A nanobody on an ADF-H domain, in questions and answers

The target is an ADF-H domain-containing protein from an unclassified Phytomonas; the domain family is best known for binding actin. The sequence shown may be one domain of a longer protein.

Target sequence: MIASGITLGNDVSKAMHDVRMKHTRYAVFSINSDGKEIVTTKVGPREATYDQFIEQINLNEPCYVAFDYEYVDGPLISKLLLILWIPDTAKPRIKMLYSSSFDAFACASQGFMRVQVNEAAGLEKSEIVKYIKSHSLLKVS

The binder is a nanobody, a single antibody domain that reaches its target mainly through three loops, CDR1, CDR2 and CDR3. Residues are numbered straight along each chain, not by an antibody scheme.

Starting binder sequence: DVQLQASGGGSVQAGGSLRLSCVASQNLFKINFMGWYRQVPGSQRERVALIGKKFIDYAGSVEGRFTISRDNAKNSIYLQMNNLKPEDSAVYYCRAYAKDGYWGQGTQVTVSS

Predicted complex (target, then binder):
Amino acid sequence: MIASGITLGNDVSKAMHDVRMKHTRYAVFSINSDGKEIVTTKVGPREATYDQFIEQINLNEPCYVAFDYEYVDGPLISKLLLILWIPDTAKPRIKMLYSSSFDAFACASQGFMRVQVNEAAGLEKSEIVKYIKSHSLLKVS
Amino acid sequence: DVQLQASGGGSVQAGGSLRLSCVASQNLFKINFMGWYRQVPGSQRERVALIGKKFIDYAGSVEGRFTISRDNAKNSIYLQMNNLKPEDSAVYYCRAYAKDGYWGQGTQVTVSS
Repeated sequence: MIASGITLGNDVSKAMHDVRMKHTRYAVFSINSDGKEIVTTKVGPREATYDQFIEQINLNEPCYVAFDYEYVDGPLISKLLLILWIPDTAKPRIKMLYSSSFDAFACASQGFMRVQVNEAAGLEKSEIVKYIKSHSLLKVS
Repeated sequence: DVQLQASGGGSVQAGGSLRLSCVASQNLFKINFMGWYRQVPGSQRERVALIGKKFIDYAGSVEGRFTISRDNAKNSIYLQMNNLKPEDSAVYYCRAYAKDGYWGQGTQVTVSS
């Protein structure tokens, strides 16, 4: 339910589906300039790495990211992440807007592990893997 | 929306070369990744090469023979294909990754033995 009056743009569901179905590696979303709609701003190919994705985003501004994160831990592990990037340096009103809109957005994101990150250190690969392992049932038998 | 126009396909003997071009309707500054894919009948499109700001990636089967390059002033990418083999015969598609993944129309490459 969208409590803030912010709706998902029609393109968001398609972008999420493409990540889930392994057609793209990631999609980046933001709230548009009107403050009324979440829209897709970028998508990345399956061959894009996590490091290349990080280079593409403006770390000074909040965004939502759907990411099919793959890493080797014995076997290859694939985990669908929905990342809420809200830098601590963002203005309080903007932080609240993205935080309060996340739940409405997340209804379209079934099967994605939700991850909130507030500082750049939390976006490092080791921290993402640590988060996945602590919140996942993908243990070796 | 991004419109893509691919060109440069044709027929060539094995060992020959071709250069594919793809022109984007929008400034490449707004396009994070572009690339070439190819498809033979009955198969899915497969990646050939991708290029981004600080990123170039090749499929193993073409590495060392193909070179992708980018000309931002002309809103274009290129695929220089050297030492072509019959197995390189396919329809080659340009793709751009912006708000969505956009496809160009294909250009046929035929390599005869």

In the starting model, the nanobody sits on a strand of the target running from T40 to G44, the loop after it (P45, E47) and a nearby helix carrying Q52 and Q56. From CDR1, the binder's N32 lies against the target's K42 and Q56, while F33 rests on P45 and A48. From CDR2, L50 covers P45 and E47, and F55 covers E47 and Q52. The framework residue R47 forms a salt bridge with the target's E47. In CDR3, Y97 sits over V43, G44 and P45; A98 pairs with V43, backbone to backbone; K99 leans on T41; and D100 forms a salt bridge with K14, though the target's like-charged D18 is close by.

Each variant below carries one or two substitutions and is compared with the baseline, meaning the best design so far. F33M means that phenylalanine 33 of the binder becomes methionine. The structures are models, and every effect on binding is a calculated score rather than a laboratory result.

Variant 1. Q: How is binding affected by F33M, in CDR1?

A: Negatively, by prediction. The starting design remains the baseline. There, F33 packs against the target's P45 and A48, a greasy patch beside the strand. With M33, the model no longer settles on a trustworthy pose, so no replacement contacts can be read. Methionine is also hydrophobic but lacks the aromatic ring, and a plausible inference is that it covers this patch less well.

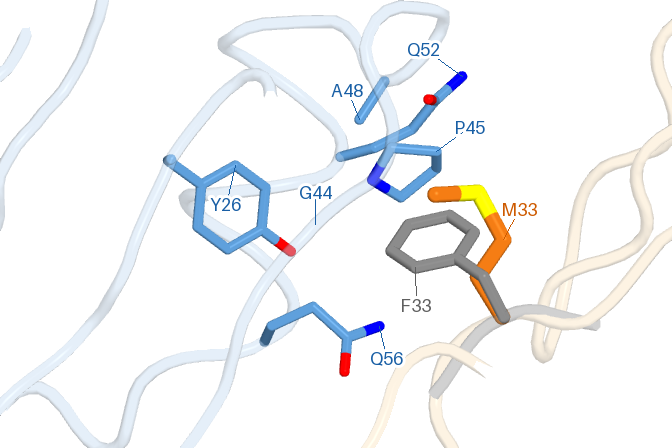
Close-up of F33M laid onto the earlier design's pose, with the old side chain gray, the new one orange and the target's residues, including P45 and A48, blue. In every panel, a dashed line is a polar contact in that particular model; some don't hold up in repeat predictions, and the text doesn't count them.

Variant 2. Q: Does the N32L variant gain or lose affinity for the target compared with the baseline?

A: It is predicted to lose affinity, so N32 stays. In the baseline, this CDR1 asparagine lies against the target's K42 and Q56, both polar. Leucine is similar in size but cannot hydrogen-bond through its side chain, and the model gives it no dependable placement. The likely problem is a greasy group set among polar neighbors.

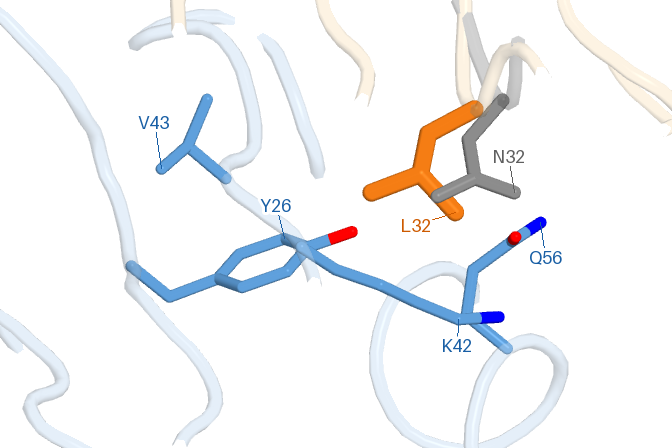
Close-up of N32L laid onto the earlier design's pose, near the target's K42, V43 and Q56.

Variant 3. Q: Does the G101A variant, changed late in CDR3, gain or lose affinity for the target?

A: It is predicted to gain affinity, and G101A is carried forward into the new baseline. The substitution adds a single methyl group. Before and after, residue 101 makes only slight contact with the target's V43, so the listed contacts do not explain the improvement.

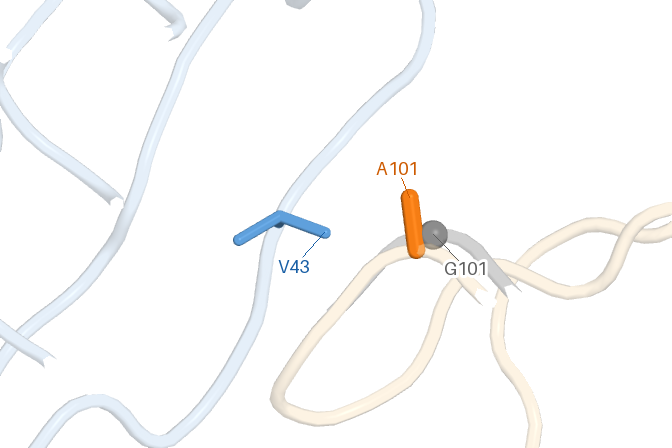
Close-up of G101A beside the target's V43.

Variant 4. Q: Does K53S, in CDR2, compromise binding?

A: No, predicted binding is intact, about level with the baseline, which keeps K53. The lysine has no lasting contact with the target here, and the serine that replaces it only grazes the target's Q56. Since little is lost and little is gained, a neutral result is unsurprising.

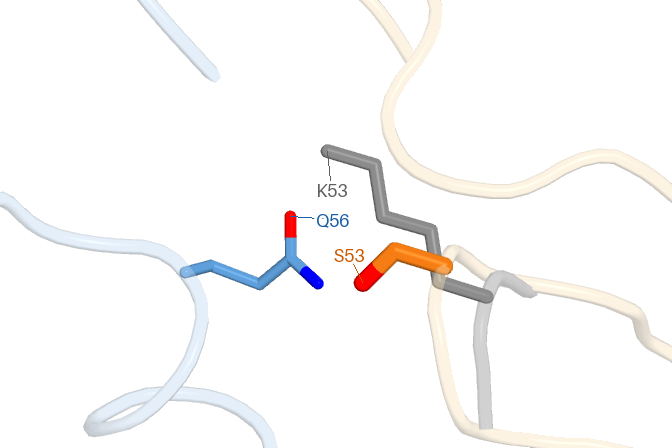
Close-up of K53S near the target's Q56.

Variant 5. Q: How is binding affected by Y97S, in CDR3?

A: Very negatively, by prediction, and the baseline keeps its tyrosine. Y97 spreads over the target's V43, G44 and P45, where the strand runs into the loop. Serine is small and has no ring, and with it the model loses any reliable pose. The inference is that this surface needs a broad side chain to cover it.

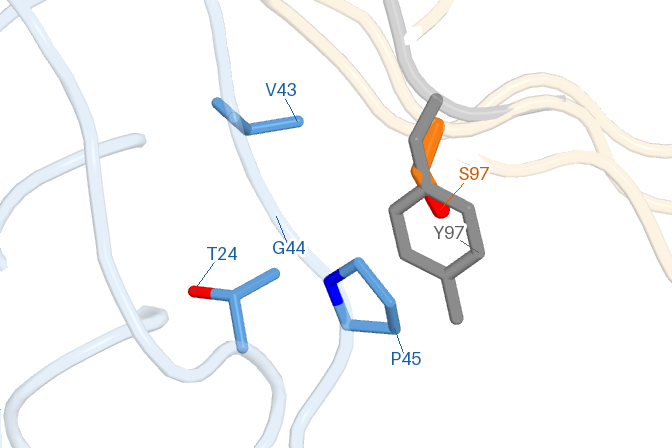
Close-up of Y97S laid onto the earlier design's pose, near the target's V43, G44 and P45.

Variant 6. Q: F55N in CDR2 and A98G in CDR3 are made together. Does the variant gain or lose affinity compared with the baseline?

A: It is predicted to lose a great deal, and neither substitution is kept. Beforehand, F55 packs against the target's E47 and Q52, while A98 shares a backbone-to-backbone hydrogen bond with V43. Afterwards, neither residue has a placement that can be trusted. Asparagine lacks the aromatic bulk of phenylalanine, which may matter, but this pair cannot show how the damage divides between the two positions.

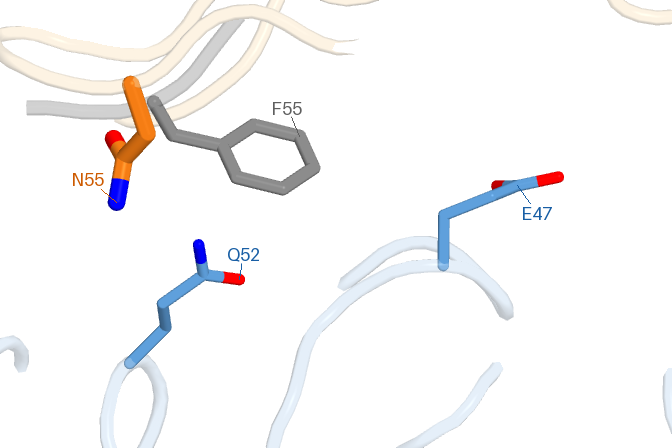
Close-up of F55N laid onto the earlier design's pose, near the target's E47 and Q52.

Variant 7. Q: Does the N32Q variant gain or lose affinity for the target?

A: It is predicted to lose much of it, so N32 stays in the baseline. Glutamine has the same amide group as asparagine on a longer side chain. N32 rests on the target's K42 and Q56, but for Q32 the model offers no pose worth relying on. Polarity is preserved, so the added length is the likelier fault.

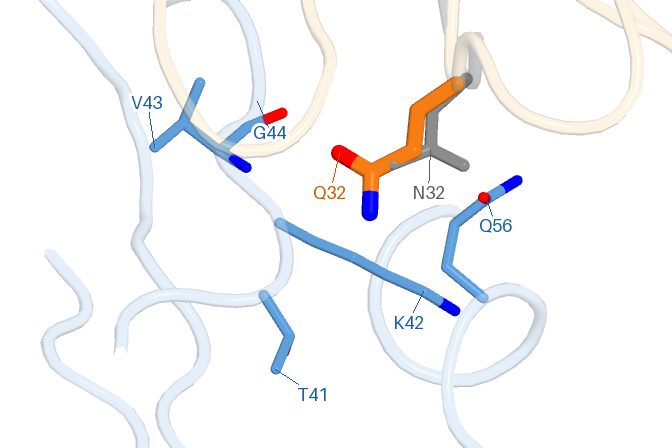
Close-up of N32Q laid onto the earlier design's pose, near the target's K42, V43 and Q56.

Variant 8. Q: Does R95L, at the start of CDR3, compromise binding?

A: Yes, predicted binding is badly compromised, and R95 is retained. Yet this arginine has no steady contact with the target in the baseline, and the variant yields no credible pose to compare. Leucine removes a positive charge, but the contacts do not show why that should cost so much.

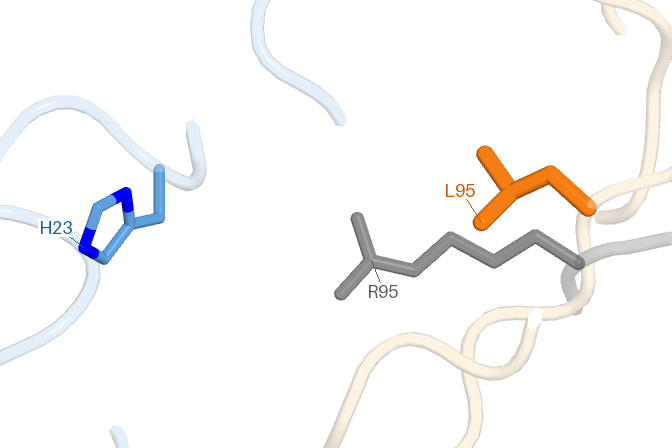
Close-up of R95L, with the target's H23.

Variant 9. Q: How is binding affected by F33Y, in CDR1?

A: Positively, by prediction, and Y33 joins A101 in the new baseline. In the previous baseline, F33 packs on the target's P45. Y33 keeps that contact and adds one with G44, although the neighboring N32 lets go of Q56. Tyrosine is an aromatic ring like phenylalanine, with a polar group added, and the extra contact may outweigh the one lost.

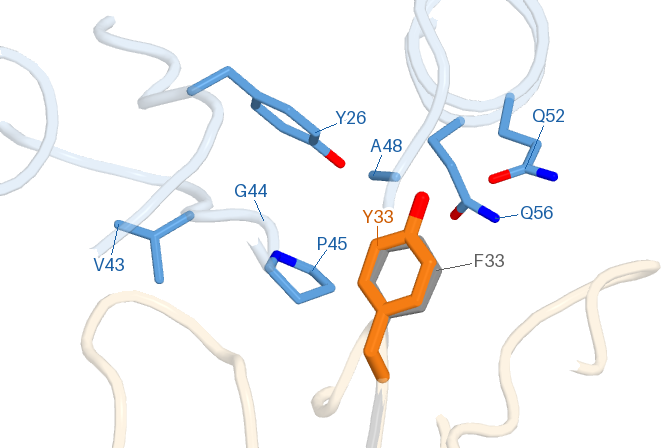
Close-up of F33Y near the target's G44, P45 and Q56.

Variant 10. Q: Does the Y97G variant gain or lose affinity compared with the baseline?

A: It is predicted to lose a great deal, and Y97 remains. Glycine has no side chain to cover the target's V43, G44 and P45, all of which Y97 touches in the baseline. No convincing pose survives the change. As with serine at this position, the missing bulk is the simplest explanation.

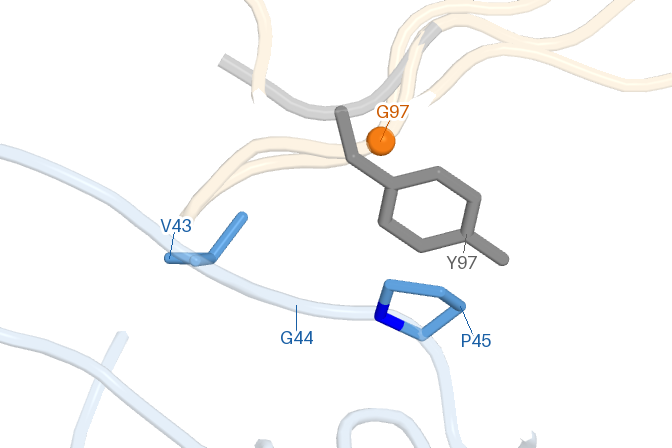
Close-up of Y97G laid onto the earlier design's pose, near the target's V43, G44 and P45.

Variant 11. Q: Does the Y33V variant gain or lose affinity for the target?

A: It is predicted to gain a great deal, and V33 replaces Y33 in the baseline. Valine still packs on the target's P45 but gives up G44. The larger change is next door: N32's side chain now hydrogen-bonds to Y26 and to the backbone of V43, and its own backbone hydrogen-bonds to Q56. There are losses too, as R47 drops its salt bridge with the target's E47, and L50 and F55 no longer touch that residue. The inference is that a smaller side chain at 33 lets N32 engage more fully, which more than pays for the contacts given up.

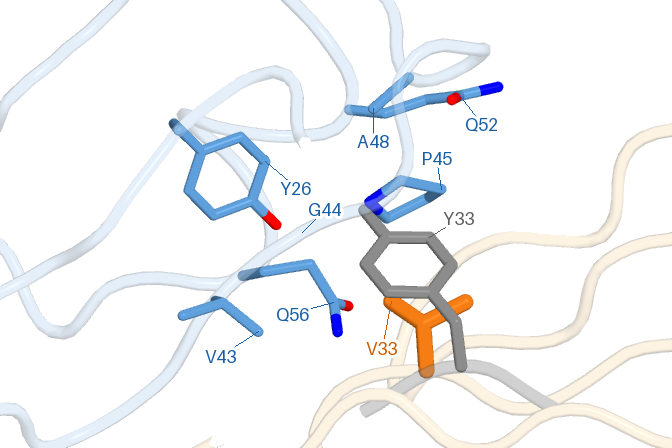
Close-up of Y33V near the target's Y26, V43, P45 and Q56.

Variant 12. Q: K53S in CDR2 and Y97F in CDR3 are made together. Does the variant compromise binding?

A: It doesn't; binding is predicted to strengthen, and both substitutions enter the baseline. K53 has its positive charge close to that of the target's K42, while its backbone hydrogen-bonds to Q56. S53 keeps the backbone bond, adds one from its side chain to Q56 and removes the like charge. F97 still covers V43, G44 and P45, just as Y97 does. The contacts point to position 53, but K53S alone is neutral in an earlier baseline, so the credit cannot be assigned.

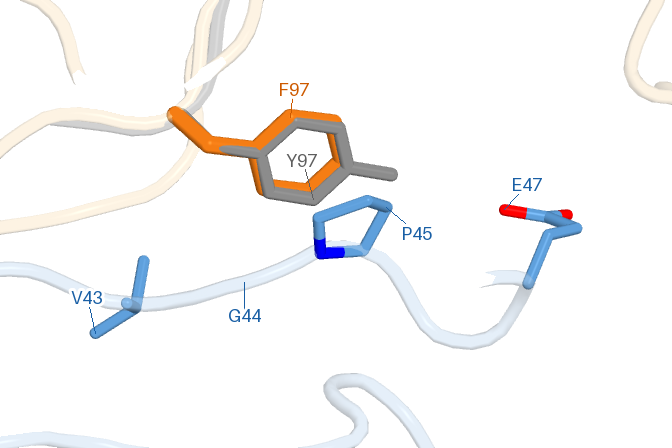
Close-up of Y97F near the target's V43, G44, P45 and E47.

Variant 13. Q: How is binding affected by N32T, in CDR1?

A: Very negatively, by prediction, and N32 stays. In the baseline, N32's side chain hydrogen-bonds to the target's Y26 and Q56 and to the backbone of V43; the residue also packs on K42, and its backbone bonds to Q56. T32 keeps only some packing on Q56. The backbones of S53 and K54 lose their hydrogen bonds to Q56 as well. Threonine is polar but has no amide group, so it probably cannot stand in for asparagine's several bonds.

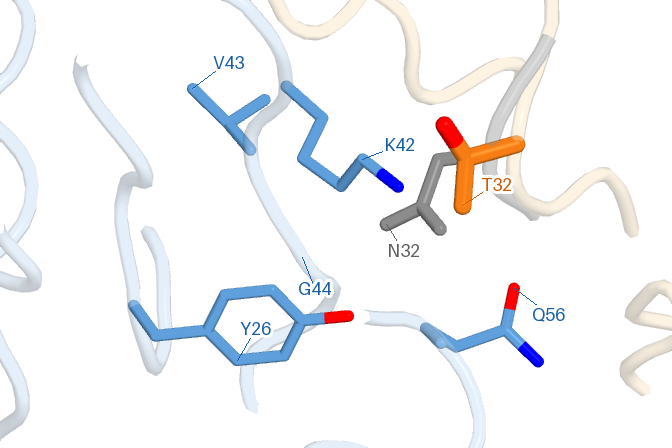
Close-up of N32T near the target's Y26, K42, V43 and Q56.

Variant 14. Q: F55T in CDR2 and K99Q in CDR3 are made together. Does the variant gain or lose affinity compared with the baseline?

A: It is predicted to lose a great deal, and neither substitution is kept. The nanobody is modelled in a different place on the target. F55 had packed on Q52 and Q56, and K99 on T41. Now T55 lies against the target's P92, R93 and M96, while Q99 packs on Q116 and Y131 and hydrogen-bonds to the backbone of Q116. The variant lacks both an aromatic ring at 55 and a positive charge at 99, and either loss, or the two together, could unsettle the original pose.

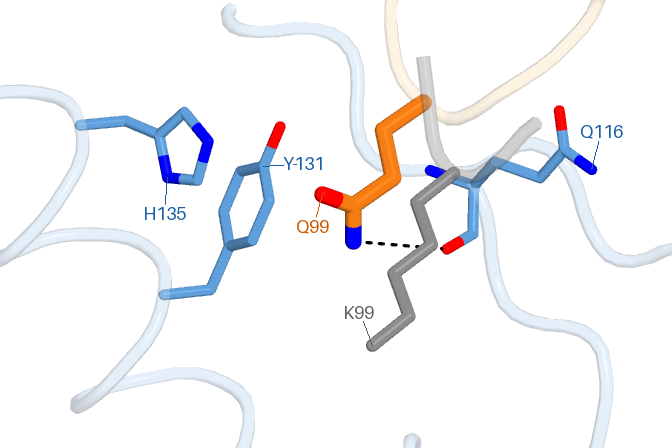
Close-up of K99Q, with the old binder laid onto the new pose, near the target's Q116, Y131 and H135.

Variant 15. Q: N32Q and V33M, neighbors in CDR1, are made together. Does the variant gain or lose affinity for the target?

A: It is predicted to lose much of it, so N32 and V33 both stay. M33 still packs on the target's P45, as V33 does. Q32 still packs on K42, but all of N32's hydrogen bonds to Y26, V43 and Q56 are gone. K54 gains contact with E55 while its backbone loses a hydrogen bond to Q56. The missing bonds at 32 are a likely cause, though the pair leaves the share due to V33M open.

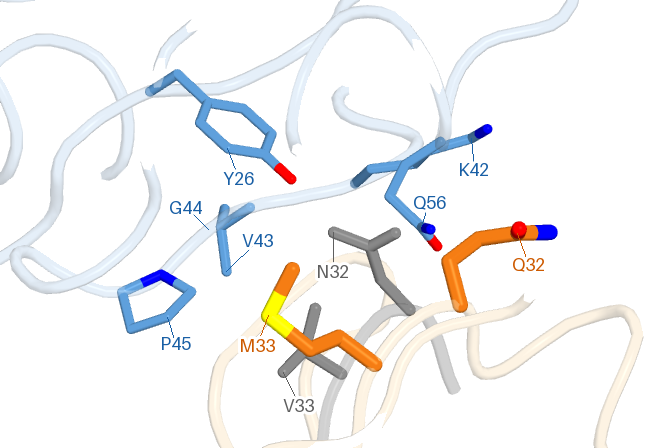
Close-up of N32Q and V33M near the target's Y26, K42, V43, P45 and Q56.

Variant 16. Q: Does K99L, in CDR3, compromise binding?

A: Yes, predicted binding is severely compromised, and K99 remains. The lysine packs on the target's T41, a polar residue on the strand. Leucine could in principle fill some of the same space, but it carries no charge, and the model finds no firm pose for it. The inference is that a greasy side chain is a poor substitute here.

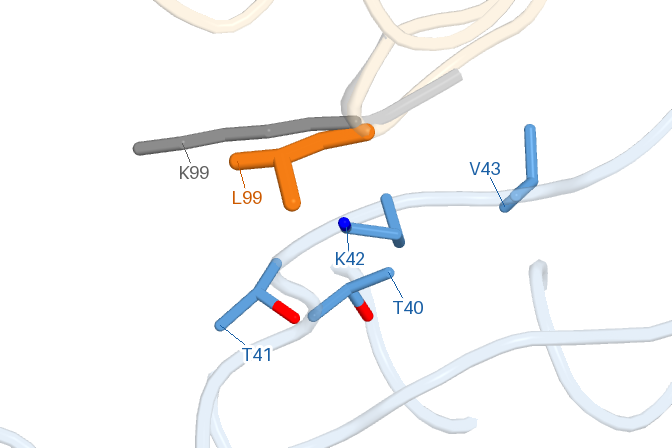
Close-up of K99L laid onto the earlier design's pose, near the target's T40, T41, K42 and V43.

Variant 17. Q: How is binding affected by F55G, in CDR2?

A: Very negatively, by prediction, and the baseline keeps F55. The phenylalanine packs on the target's Q52 and Q56, along the helix. Glycine offers nothing to replace it, and the modelled pose is no longer dependable. This is a single substitution, so here the predicted loss belongs to position 55 alone, most simply through the missing aromatic bulk.

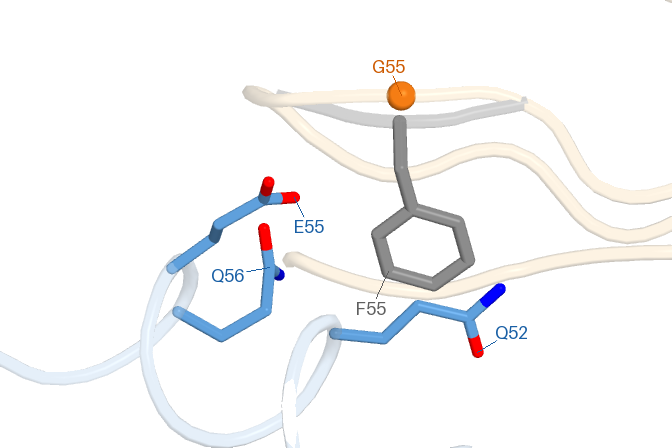
Close-up of F55G laid onto the earlier design's pose, near the target's Q52, E55 and Q56.

Variant 18. Q: Does the S53T variant, in CDR2, gain or lose affinity compared with the baseline?

A: Neither; predicted affinity is about the same, and S53 stays. Threonine hydrogen-bonds to the target's Q56 through both its backbone and its side chain, exactly as serine does. Both side chains carry a hydroxyl group, and the extra methyl on threonine appears to make little difference.

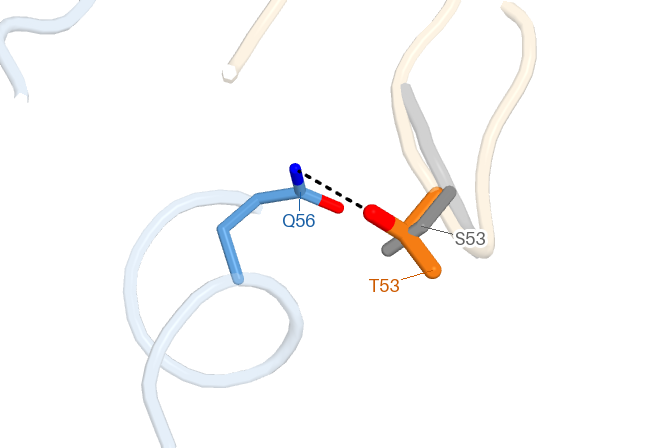
Close-up of S53T near the target's Q56.

The overall best is therefore the design from variant 12, which differs from the start by F33V, K53S, Y97F and G101A. It is predicted to bind far better than the starting design, with a confidently modelled interface. Whether it binds in reality is unknown.

Final binder sequence: DVQLQASGGGSVQAGGSLRLSCVASQNLFKINVMGWYRQVPGSQRERVALIGSKFIDYAGSVEGRFTISRDNAKNSIYLQMNNLKPEDSAVYYCRAFAKDAYWGQGTQVTVSS

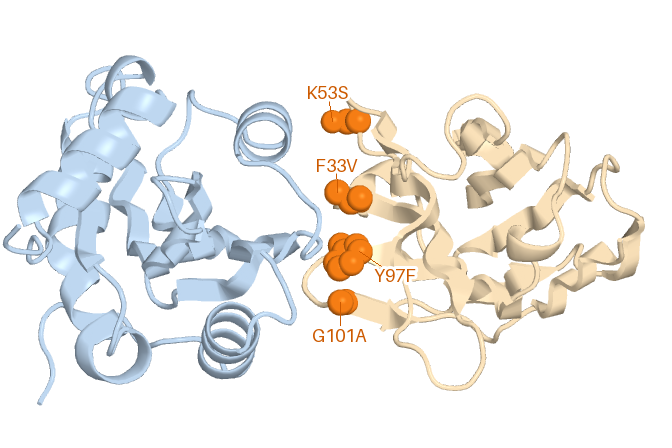
The whole final complex, with the target pale blue, the binder pale orange and the side chains that differ from the start as orange spheres.

What does this target want from a binder? The predictions favor a polar, closely fitted CDR1 tip beside a hydrophobic contact. At 32, keep asparagine: leucine, glutamine and threonine each score worse alone, and in the final model N32 bonds with the target's Y26, V43 and Q56. At 33, a hydrophobic residue should rest on P45. Valine is favored over tyrosine, and tyrosine over phenylalanine, so size alone does not set the order; methionine scores worse than phenylalanine, and its only other test came alongside N32Q.

Over V43, G44 and P45, position 97 calls for a broad aromatic ring. Serine and glycine fail in the predictions, while phenylalanine keeps the contacts of tyrosine, though it was tested only together with K53S. Position 55 also favors an aromatic side chain, against the helix at Q52 and Q56; glycine alone is predicted to be very costly, and asparagine and threonine fared badly in pairs.

At 99, keep lysine against T41, since leucine scores far worse and glutamine did so in a pair. At 53, a small hydroxyl side chain suits Q56, with serine and threonine about equal. Keep R95 and the alanine at 101, even though the contacts explain neither preference. D100, with its salt bridge to K14, was never varied, so its worth is untested. Above all, avoid trimming the aromatic residues at 55 and 97 or replacing N32.